Scientist: An arginine, the middle one of three along a single strand, marks this site on a DUF4469 domain-containing protein from the Patescibacteria group.

The target sequence is: MKHVWSIICQQSSIDSEKNLLSLFTCIEEMSVLIDKDKVSDGKKIIIPAEFQLVSFWTIEDSSKENNLELKGELVDPDNQILSSFSNSFVVKSGVSRFRNRTNIQGFPVTREGRYHLNVSQKVNGGSYELVAELPVDIKINYQIMKISK

The starting minibinder is: GLKFKVKVVESDDDGYLYMELRIFDDDDDDFRFIYNEVELDNFDEDKPFYSSFSFDDGDNDYTLKVFIDGKNVKVILKQNDELIEEEELKLER

The predicted pose of the binder on its target:
Amino acid sequence: MKHVWSIICQQSSIDSEKNLLSLFTCIEEMSVLIDKDKVSDGKKIIIPAEFQLVSFWTIEDSSKENNLELKGELVDPDNQILSSFSNSFVVKSGVSRFRNRTNIQGFPVTREGRYHLNVSQKVNGGSYELVAELPVDIKINYQIMKISK
Amino acid sequence: GLKFKVKVVESDDDGYLYMELRIFDDDDDDFRFIYNEVELDNFDEDKPFYSSFSFDDGDNDYTLKVFIDGKNVKVILKQNDELIEEEELKLER
């Protein structure tokens, strides 16, 4: 099994007649406006964003079954894992390709900076191998409450 | 409470499989829901299929396991390694 690509986007669709994938609004950065008076003591802030990790694999030798384990880890600018997810599949013989779309509500942030969504795979046992590092730049704009003078 | 959704759609023409695996909480609007969608070609309904989806929201670990054998689907939902729900379902065409 070979990882071909992974992309972070807001939406995707599959043409039901042709089984063709479209990716919409690929994400490179997120900007958020936060009321500074409501920020408390280094707590995580959940950005109310909905997004997808979309990944594509090919299977060059489909004569045997393959066990795929994949994981995504959201990593902050200090390399701390804030969130993770994983998928396991027994890919039976005959399968030549598959797509995995993980839909996520909420982006946890600790500070502004470059975050990564790291994608790793484990094929037929052994150890995880990193196959993608997907950067997302988070910019936080603080708002002091607008005050009528 | 914590719930799951499993949707499986098989194309008649080319053996294509679409599968949606979702974990959600119908009483918590702030639940950070994550769901997985898988598409593969050349699906053989005569061979069992297994998939597992897990995620960690920082406080809890959630796992949804799906085993498909013919028309029978077994689903297991766990939170922090504790069984929340186990169910057997039938696929509809």
């Amino acid at each position: 099994m070979k990882h071909v690509w992974s992309i972070i986007c807001q939406q995707s669709s599959i043409d039901s007649e042709k089984n063709l994938l479209s990716l919409f609004t690929c994400i490179e950065e997120m900007s958020v406006l936060i009321d500074k008076d409501k920020v408390s003591d280094g707590k995580k802030i959940i950005i109310p964003a909905e997004f997808q990790l979309v990944s594509f694999w090919t299977i060059e030798d489909s004569s045997k079954e393959n066990n795929l384990e994949l994981k995504g880890e959201l990593v902050d600018p200090d390399n701390q894992i804030l969130s993770s997810f994983s998928n396991s599949f027994v890919v039976k013989s005959g399968v030549s390709r598959f797509r995995n779309r993980t839909n996520i509500q909420g982006f946890p942030v600790t500070r502004e900076g470059r975050y990564h969504l790291n994608v790793s795979q484990k094929v037929n046992g052994g150890s995880y191998e990193l196959v993608a590092e997907l950067p997302v730049d988070i910019k936080i704009n603080y708002q002091i409450m607008k005050i009528s003078k | 409470g914590l719930k799951f959704k499993v949707k499986v759609v098989e194309s008649d023409d080319d053996g294509y499989l679409y599968m949606e695996l979702r974990i959600f909480d119908d009483d918590d609007d702030d639940f950070r829901f994550i769901y997985n969608e898988v598409e593969l070609d050349n699906f053989d309904e005569d061979k069992p299929f297994y998939s597992s989806f897990s995620f960690d929201d920082g406080d809890n670990d959630y796992t949804l396991k799906v085993f498909i054998d013919g028309k029978n689907v077994k689903v297991i939902l766990k939170q922090n390694d504790e069984l929340i729900e186990e169910e057997e379902l039938k696929l509809e065409r």

How do they meet?

Colleague: Binder strand 3 pairs with the target strand carrying R97, R99 and R101, and binder strand 4 pairs with target S84 to V90. All structures and binding outcomes here are computed, not measured.

Scientist: The first step is F33->K. Binder F33 pairs its backbone with target Q105 and rests against it. What happens?

Colleague: Computed binding goes up sharply, and this becomes the parent, the design that further mutations build on. Lysine keeps the same contacts, so they don't explain the gain, though a polar side chain may suit these surroundings better.

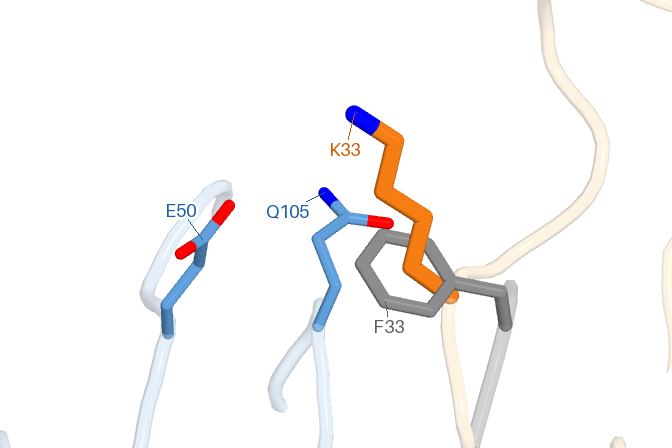
F33->K near target E50 and Q105, with the old side chain gray, the new one orange and target residues blue. The close-ups each come from a single predicted structure, whose polar contacts are dashed; only those that persist from model to model count as bonds in the text.

Scientist: What about Y35->S with D56->N? Y35 pairs with and lies against target N103, while D56 contacts target S83 and S84.

Colleague: Predicted binding is reduced. Both keep their backbone pairing, but the packing on N103 and S84 goes, as does the bond to S83. Either mutation could be responsible.

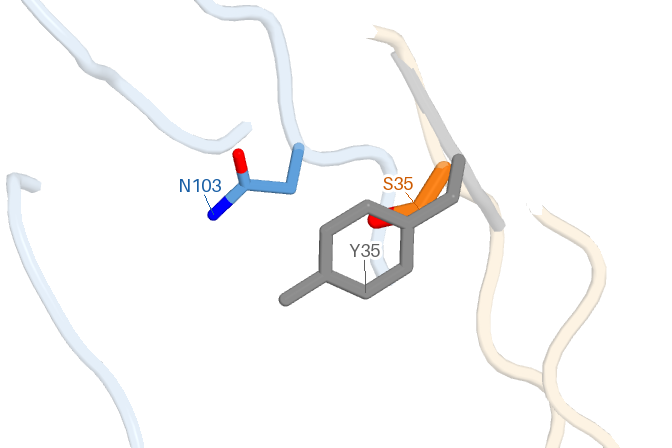
Y35->S beside target N103.

Scientist: And Y35->E alone, at that same contact with target N103?

Colleague: Computed binding goes down. Glutamate loses the packing and sits near target E50, so the missing ring and charge repulsion may both contribute.

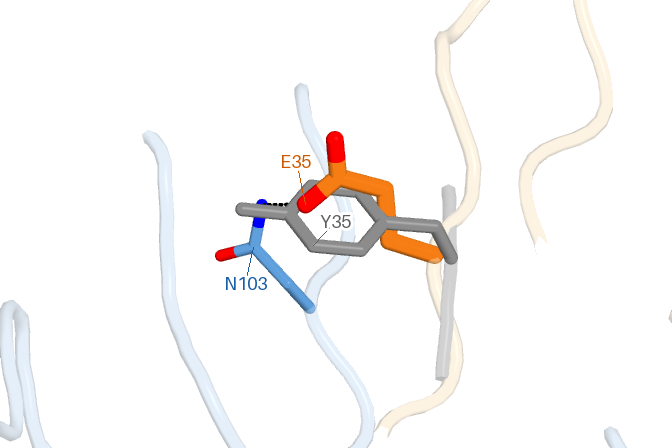
Y35->E beside target N103.

Scientist: Next is D41->M with Y50->R. D41 hydrogen-bonds to target S96 and forms a salt bridge with R97, while Y50 pairs with and touches target V90.

Colleague: The pair reduces predicted binding. Arginine preserves the V90 contacts. Methionine lies against target N19, R97 and R99 but gives up the S96 bonds and the salt bridge, a plausible cost that isn't tested separately.

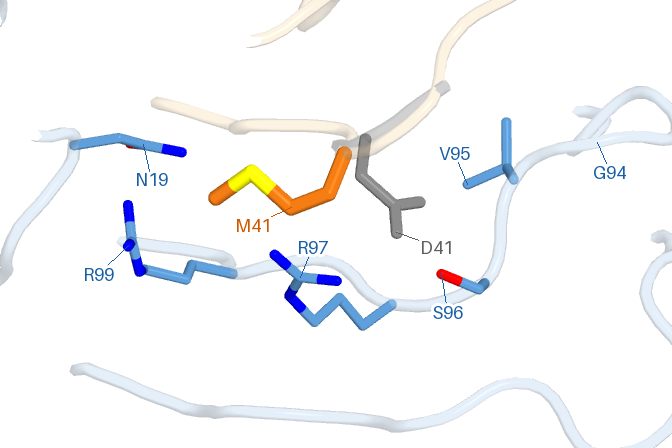
D41->M among target N19, S96, R97 and R99.

Scientist: How about I34->L with E37->D? I34 rests on target I104, and E37 has a salt bridge to target R101 and a hydrogen bond to N103.

Colleague: Down goes computed binding. The I104 contact and salt bridge survive, but the shorter aspartate misses N103 and the binder shifts. Either altered shape might disturb the fit.

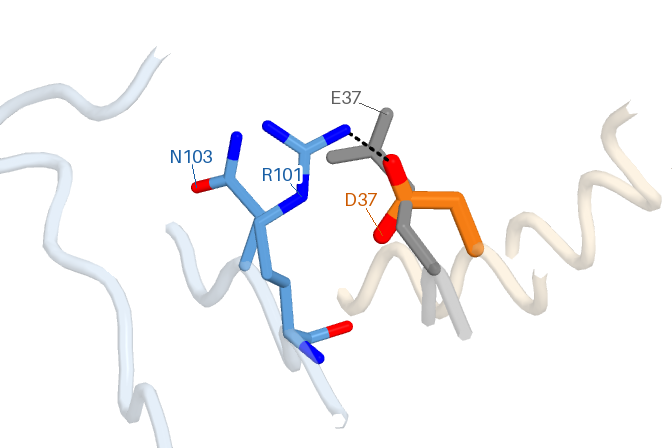
E37->D beside target R101 and N103.

Scientist: Suppose I34->V joins Y35->E, changing the residues against target I104 and N103?

Colleague: Predicted binding is reduced. The smaller valine only grazes those residues, although glutamate does pack on N103 here. Y35->E is unfavorable alone, so valine's share is unclear.

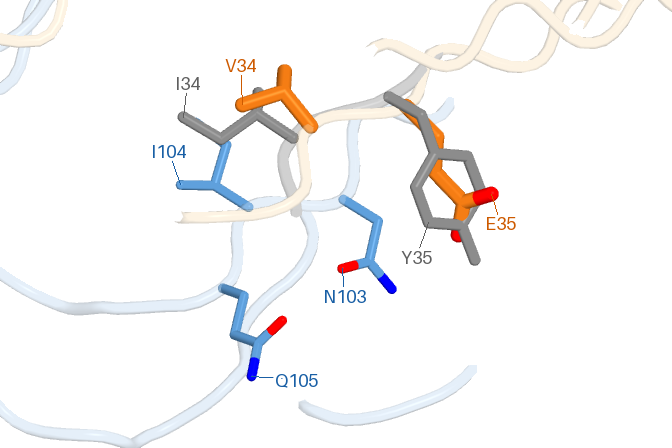
I34->V and Y35->E near target N103, I104 and Q105.

Scientist: Now S54->T, where serine pairs its backbone with target S86.

Colleague: Computed binding goes down steeply. That pairing holds, but elsewhere binder E39 loses its backbone bond to target R99, and binder Y16 leaves target N19. The branched side chain may strain the fit, though local contacts don't show how.

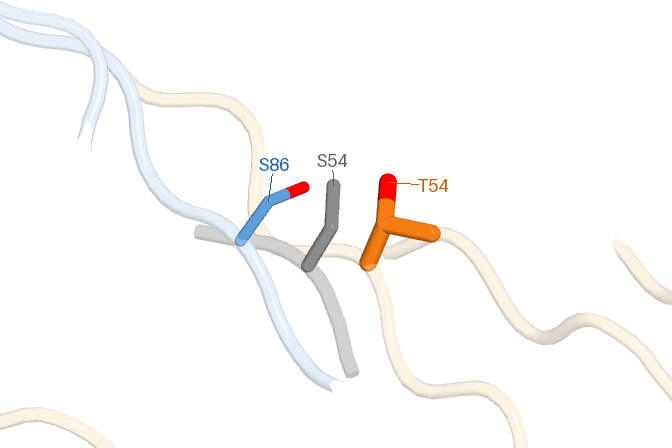
S54->T beside target S86.

Scientist: What of D59->Y, at a loop residue with no lasting target contact?

Colleague: Predicted binding is greatly reduced. Tyrosine merely brushes target K44, which doesn't account for so large a loss.

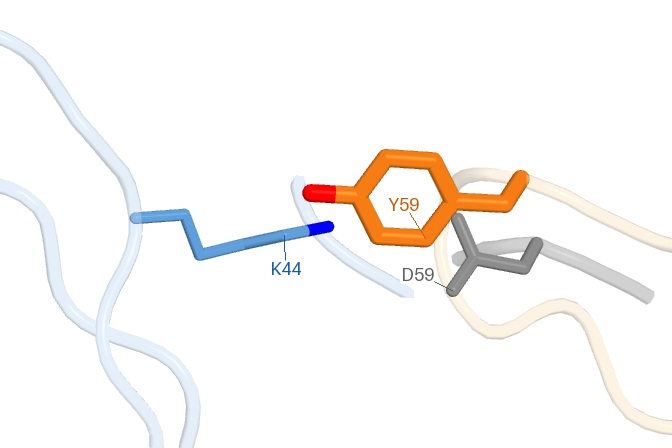
D59->Y near target K44.

Scientist: Then E37->A with S51->P. E37 engages target R101 and N103, and S51 touches target F89.

Colleague: Computed binding goes down a long way, and no reliable bound arrangement emerges. Proline lacks a backbone NH and may distort strand 4, while alanine offers R101 little surface. Their effects can't be separated.

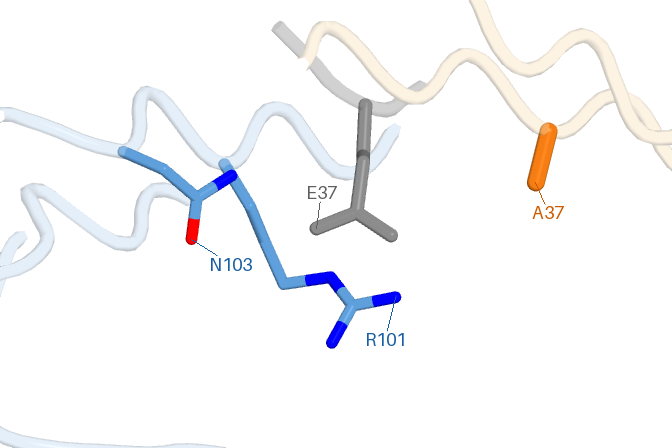
E37->A near target R101 and N103, with the variant laid onto the parent's pose.

Scientist: And E37->I with V38->L? That glutamate bridges to target R101, and the valine sits on target F89 and F98.

Colleague: Predicted binding is improved, making this the new parent. Isoleucine lies against R101 without a salt bridge, and leucine contacts both phenylalanines. Binder Y35 gains a hydrogen bond to target Q52, and E39 a salt bridge to R99. Better nonpolar packing may explain it, but neither mutation earns the credit alone.

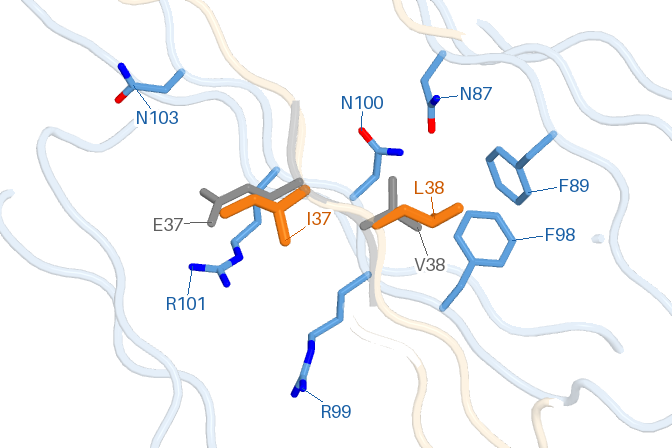
E37->I and V38->L among target F89, F98, R101 and N103.

Scientist: Next, S11->A with F53->Y. S11 has no regular target contact, while F53 lies on target T102.

Colleague: Computed binding goes down. Alanine makes no steady contact either, and tyrosine trades T102 for target F85. Its hydroxyl may fit poorly in the old spot, though alanine could affect the fold.

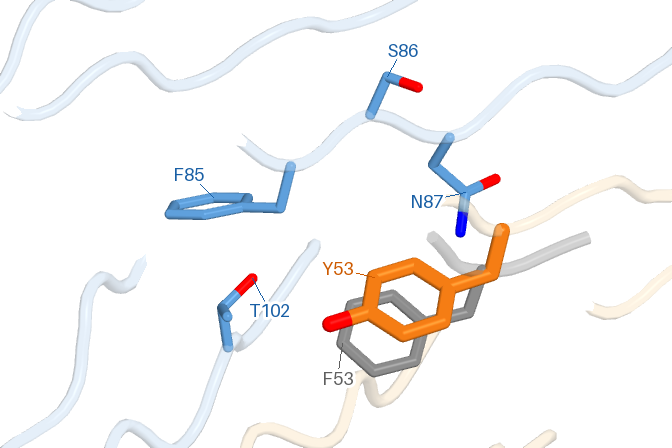
F53->Y near target F85 and T102.

Scientist: How do D14->T and Y16->T fare? D14 makes no steady target contact, and Y16 leans on target N19.

Colleague: There is a large reduction in predicted binding. T14 remains unengaged and T16 scarcely reaches N19, so the lost ring is a suspect.

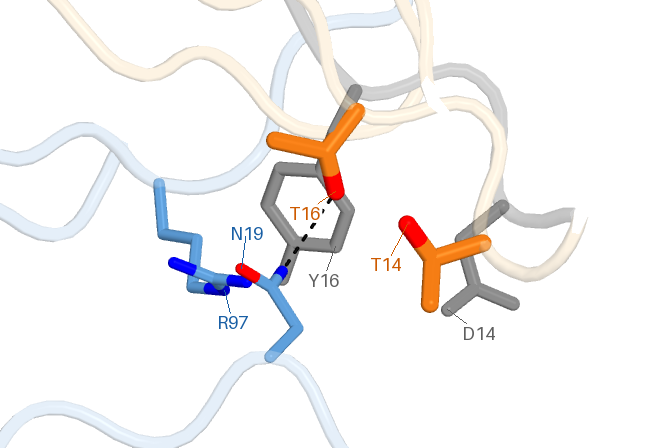
D14->T and Y16->T near target N19 and R97.

Scientist: What about I34->V with Y50->W? I34 contacts target I104, and Y50 pairs with target V90.

Colleague: Computed binding goes down heavily, leaving no dependable model of the complex. Valine may underfill its place, or tryptophan may crowd its neighbors.

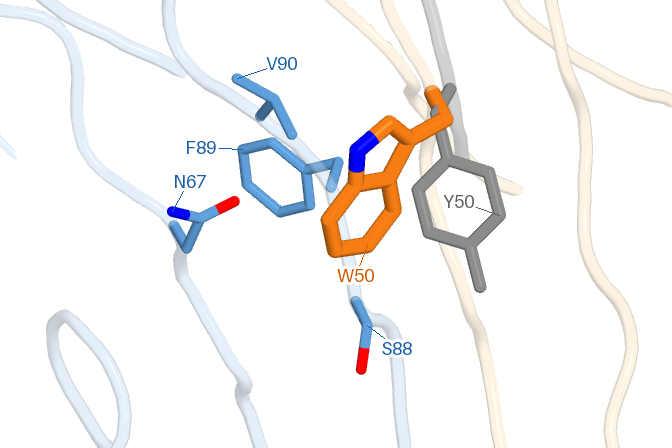
Y50->W near target S88, F89 and V90, with the variant laid onto the parent's pose.

Scientist: And Y16->T by itself, replacing the ring against target N19?

Colleague: Predicted binding is strongly reduced, so this mutation suffices without D14->T. The binder shifts, threonine only skims target R101, and binder E39 unpairs from target R99. Tyrosine's reach probably helps hold the arrangement.

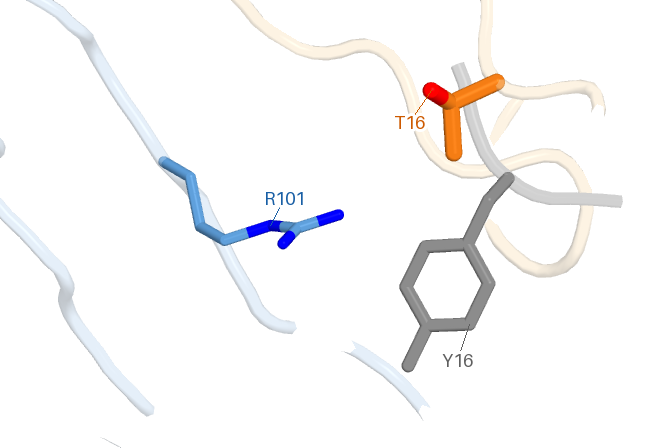
Y16->T near target R101, with the old binder laid onto the new pose.

Scientist: Now N36->S. The asparagine touches target N87 and hydrogen-bonds to N100, T102 and the R101 backbone.

Colleague: Predicted binding is essentially unchanged, and the parent stays. Serine bonds to N87 and N100, so a smaller polar residue apparently serves too.

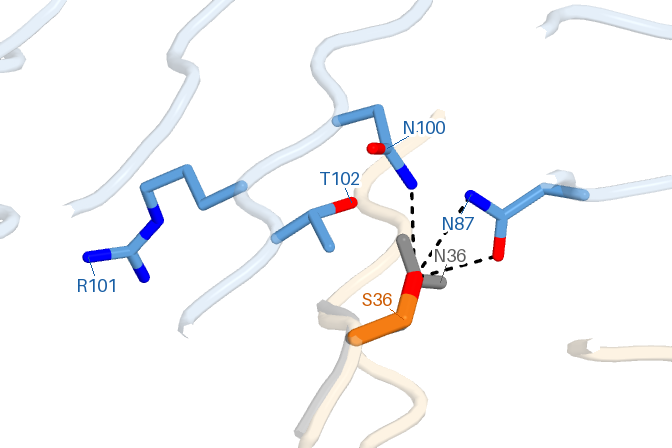
N36->S among target N87, N100, R101 and T102.

Scientist: What follows from L40->K with N42->A? L40 nestles against target V95 and F98, and N42 bonds to the target G94 backbone.

Colleague: Computed binding goes down markedly. The binder shifts, both new residues bond to target K92 through the backbone, and alanine takes over V95 and F98. That greasy patch probably disfavors lysine, but the lost G94 bond could matter too.

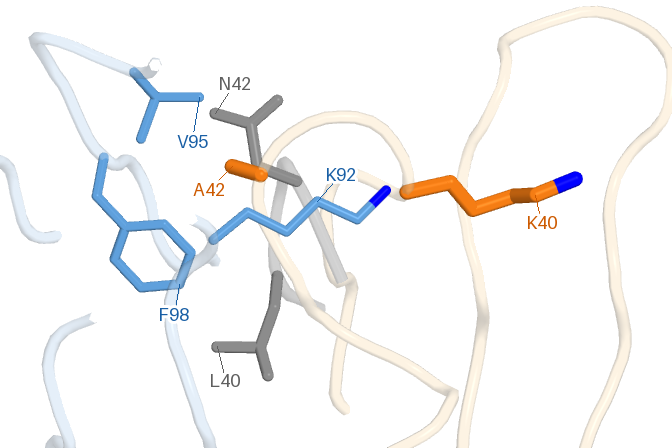
L40->K and N42->A near target K92, V95 and F98, with the old binder laid onto the new pose.

Scientist: And S52->K with E88->K? Binder S52 makes backbone bonds to target N87 and S88, while binder E88 has no persistent contact.

Colleague: These leave predicted binding about the same, and neither is kept. K52 loses the N87 bond but still pairs with S88, and binder K88 stays unengaged. Backbone pairing needs no particular side chain, which may explain the tolerance.

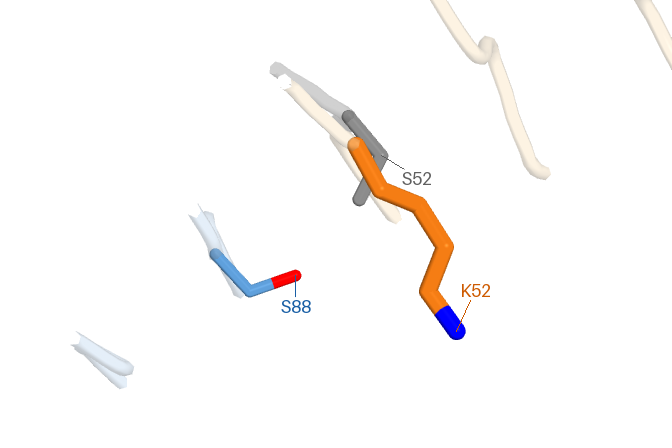
S52->K beside target S88.

Scientist: Which design is best overall?

Colleague: The parent carrying F33->K, E37->I and V38->L. Its predicted binding is greatly improved over the start, with a confidently modelled interface.

Its sequence is: GLKFKVKVVESDDDGYLYMELRIFDDDDDDFRKIYNILELDNFDEDKPFYSSFSFDDGDNDYTLKVFIDGKNVKVILKQNDELIEEEELKLER

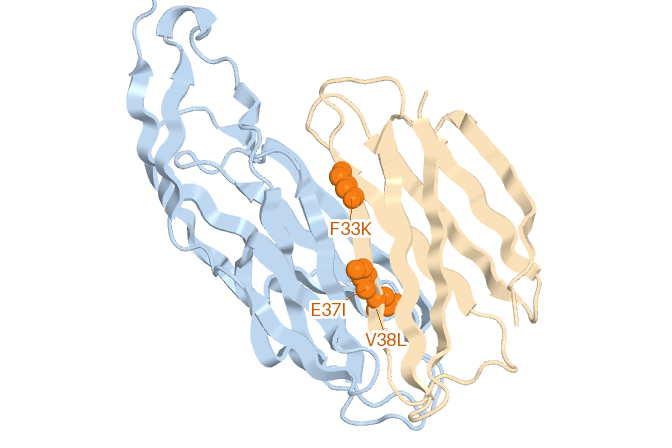
The final complex, with the target pale blue, the binder pale orange and the side chains that differ from the start as orange spheres.

Scientist: So what does this target want from a binder?

Colleague: The predictions favor two strands pairing with its backbone, along R97 to Q105 and S84 to V90. On the binder, they favor lysine over phenylalanine at 33, and tyrosines at 16 and 35 against target N19 and N103. Position 36 accepts asparagine or serine.

Less certainly, since these mutations come in pairs, they favor isoleucine at 34 against target I104, isoleucine at 37 against R101, leucines at 38 and 40 on the F89, V95 and F98 patch, and phenylalanine at 53. The acidic binder residues E39 and D41 complement the target's arginines, though E39 is never varied.

The predictions argue against threonine at binder positions 16 and 54, glutamate at 35 and tyrosine at 59, and more tentatively against lysine at 40 and proline within a pairing strand.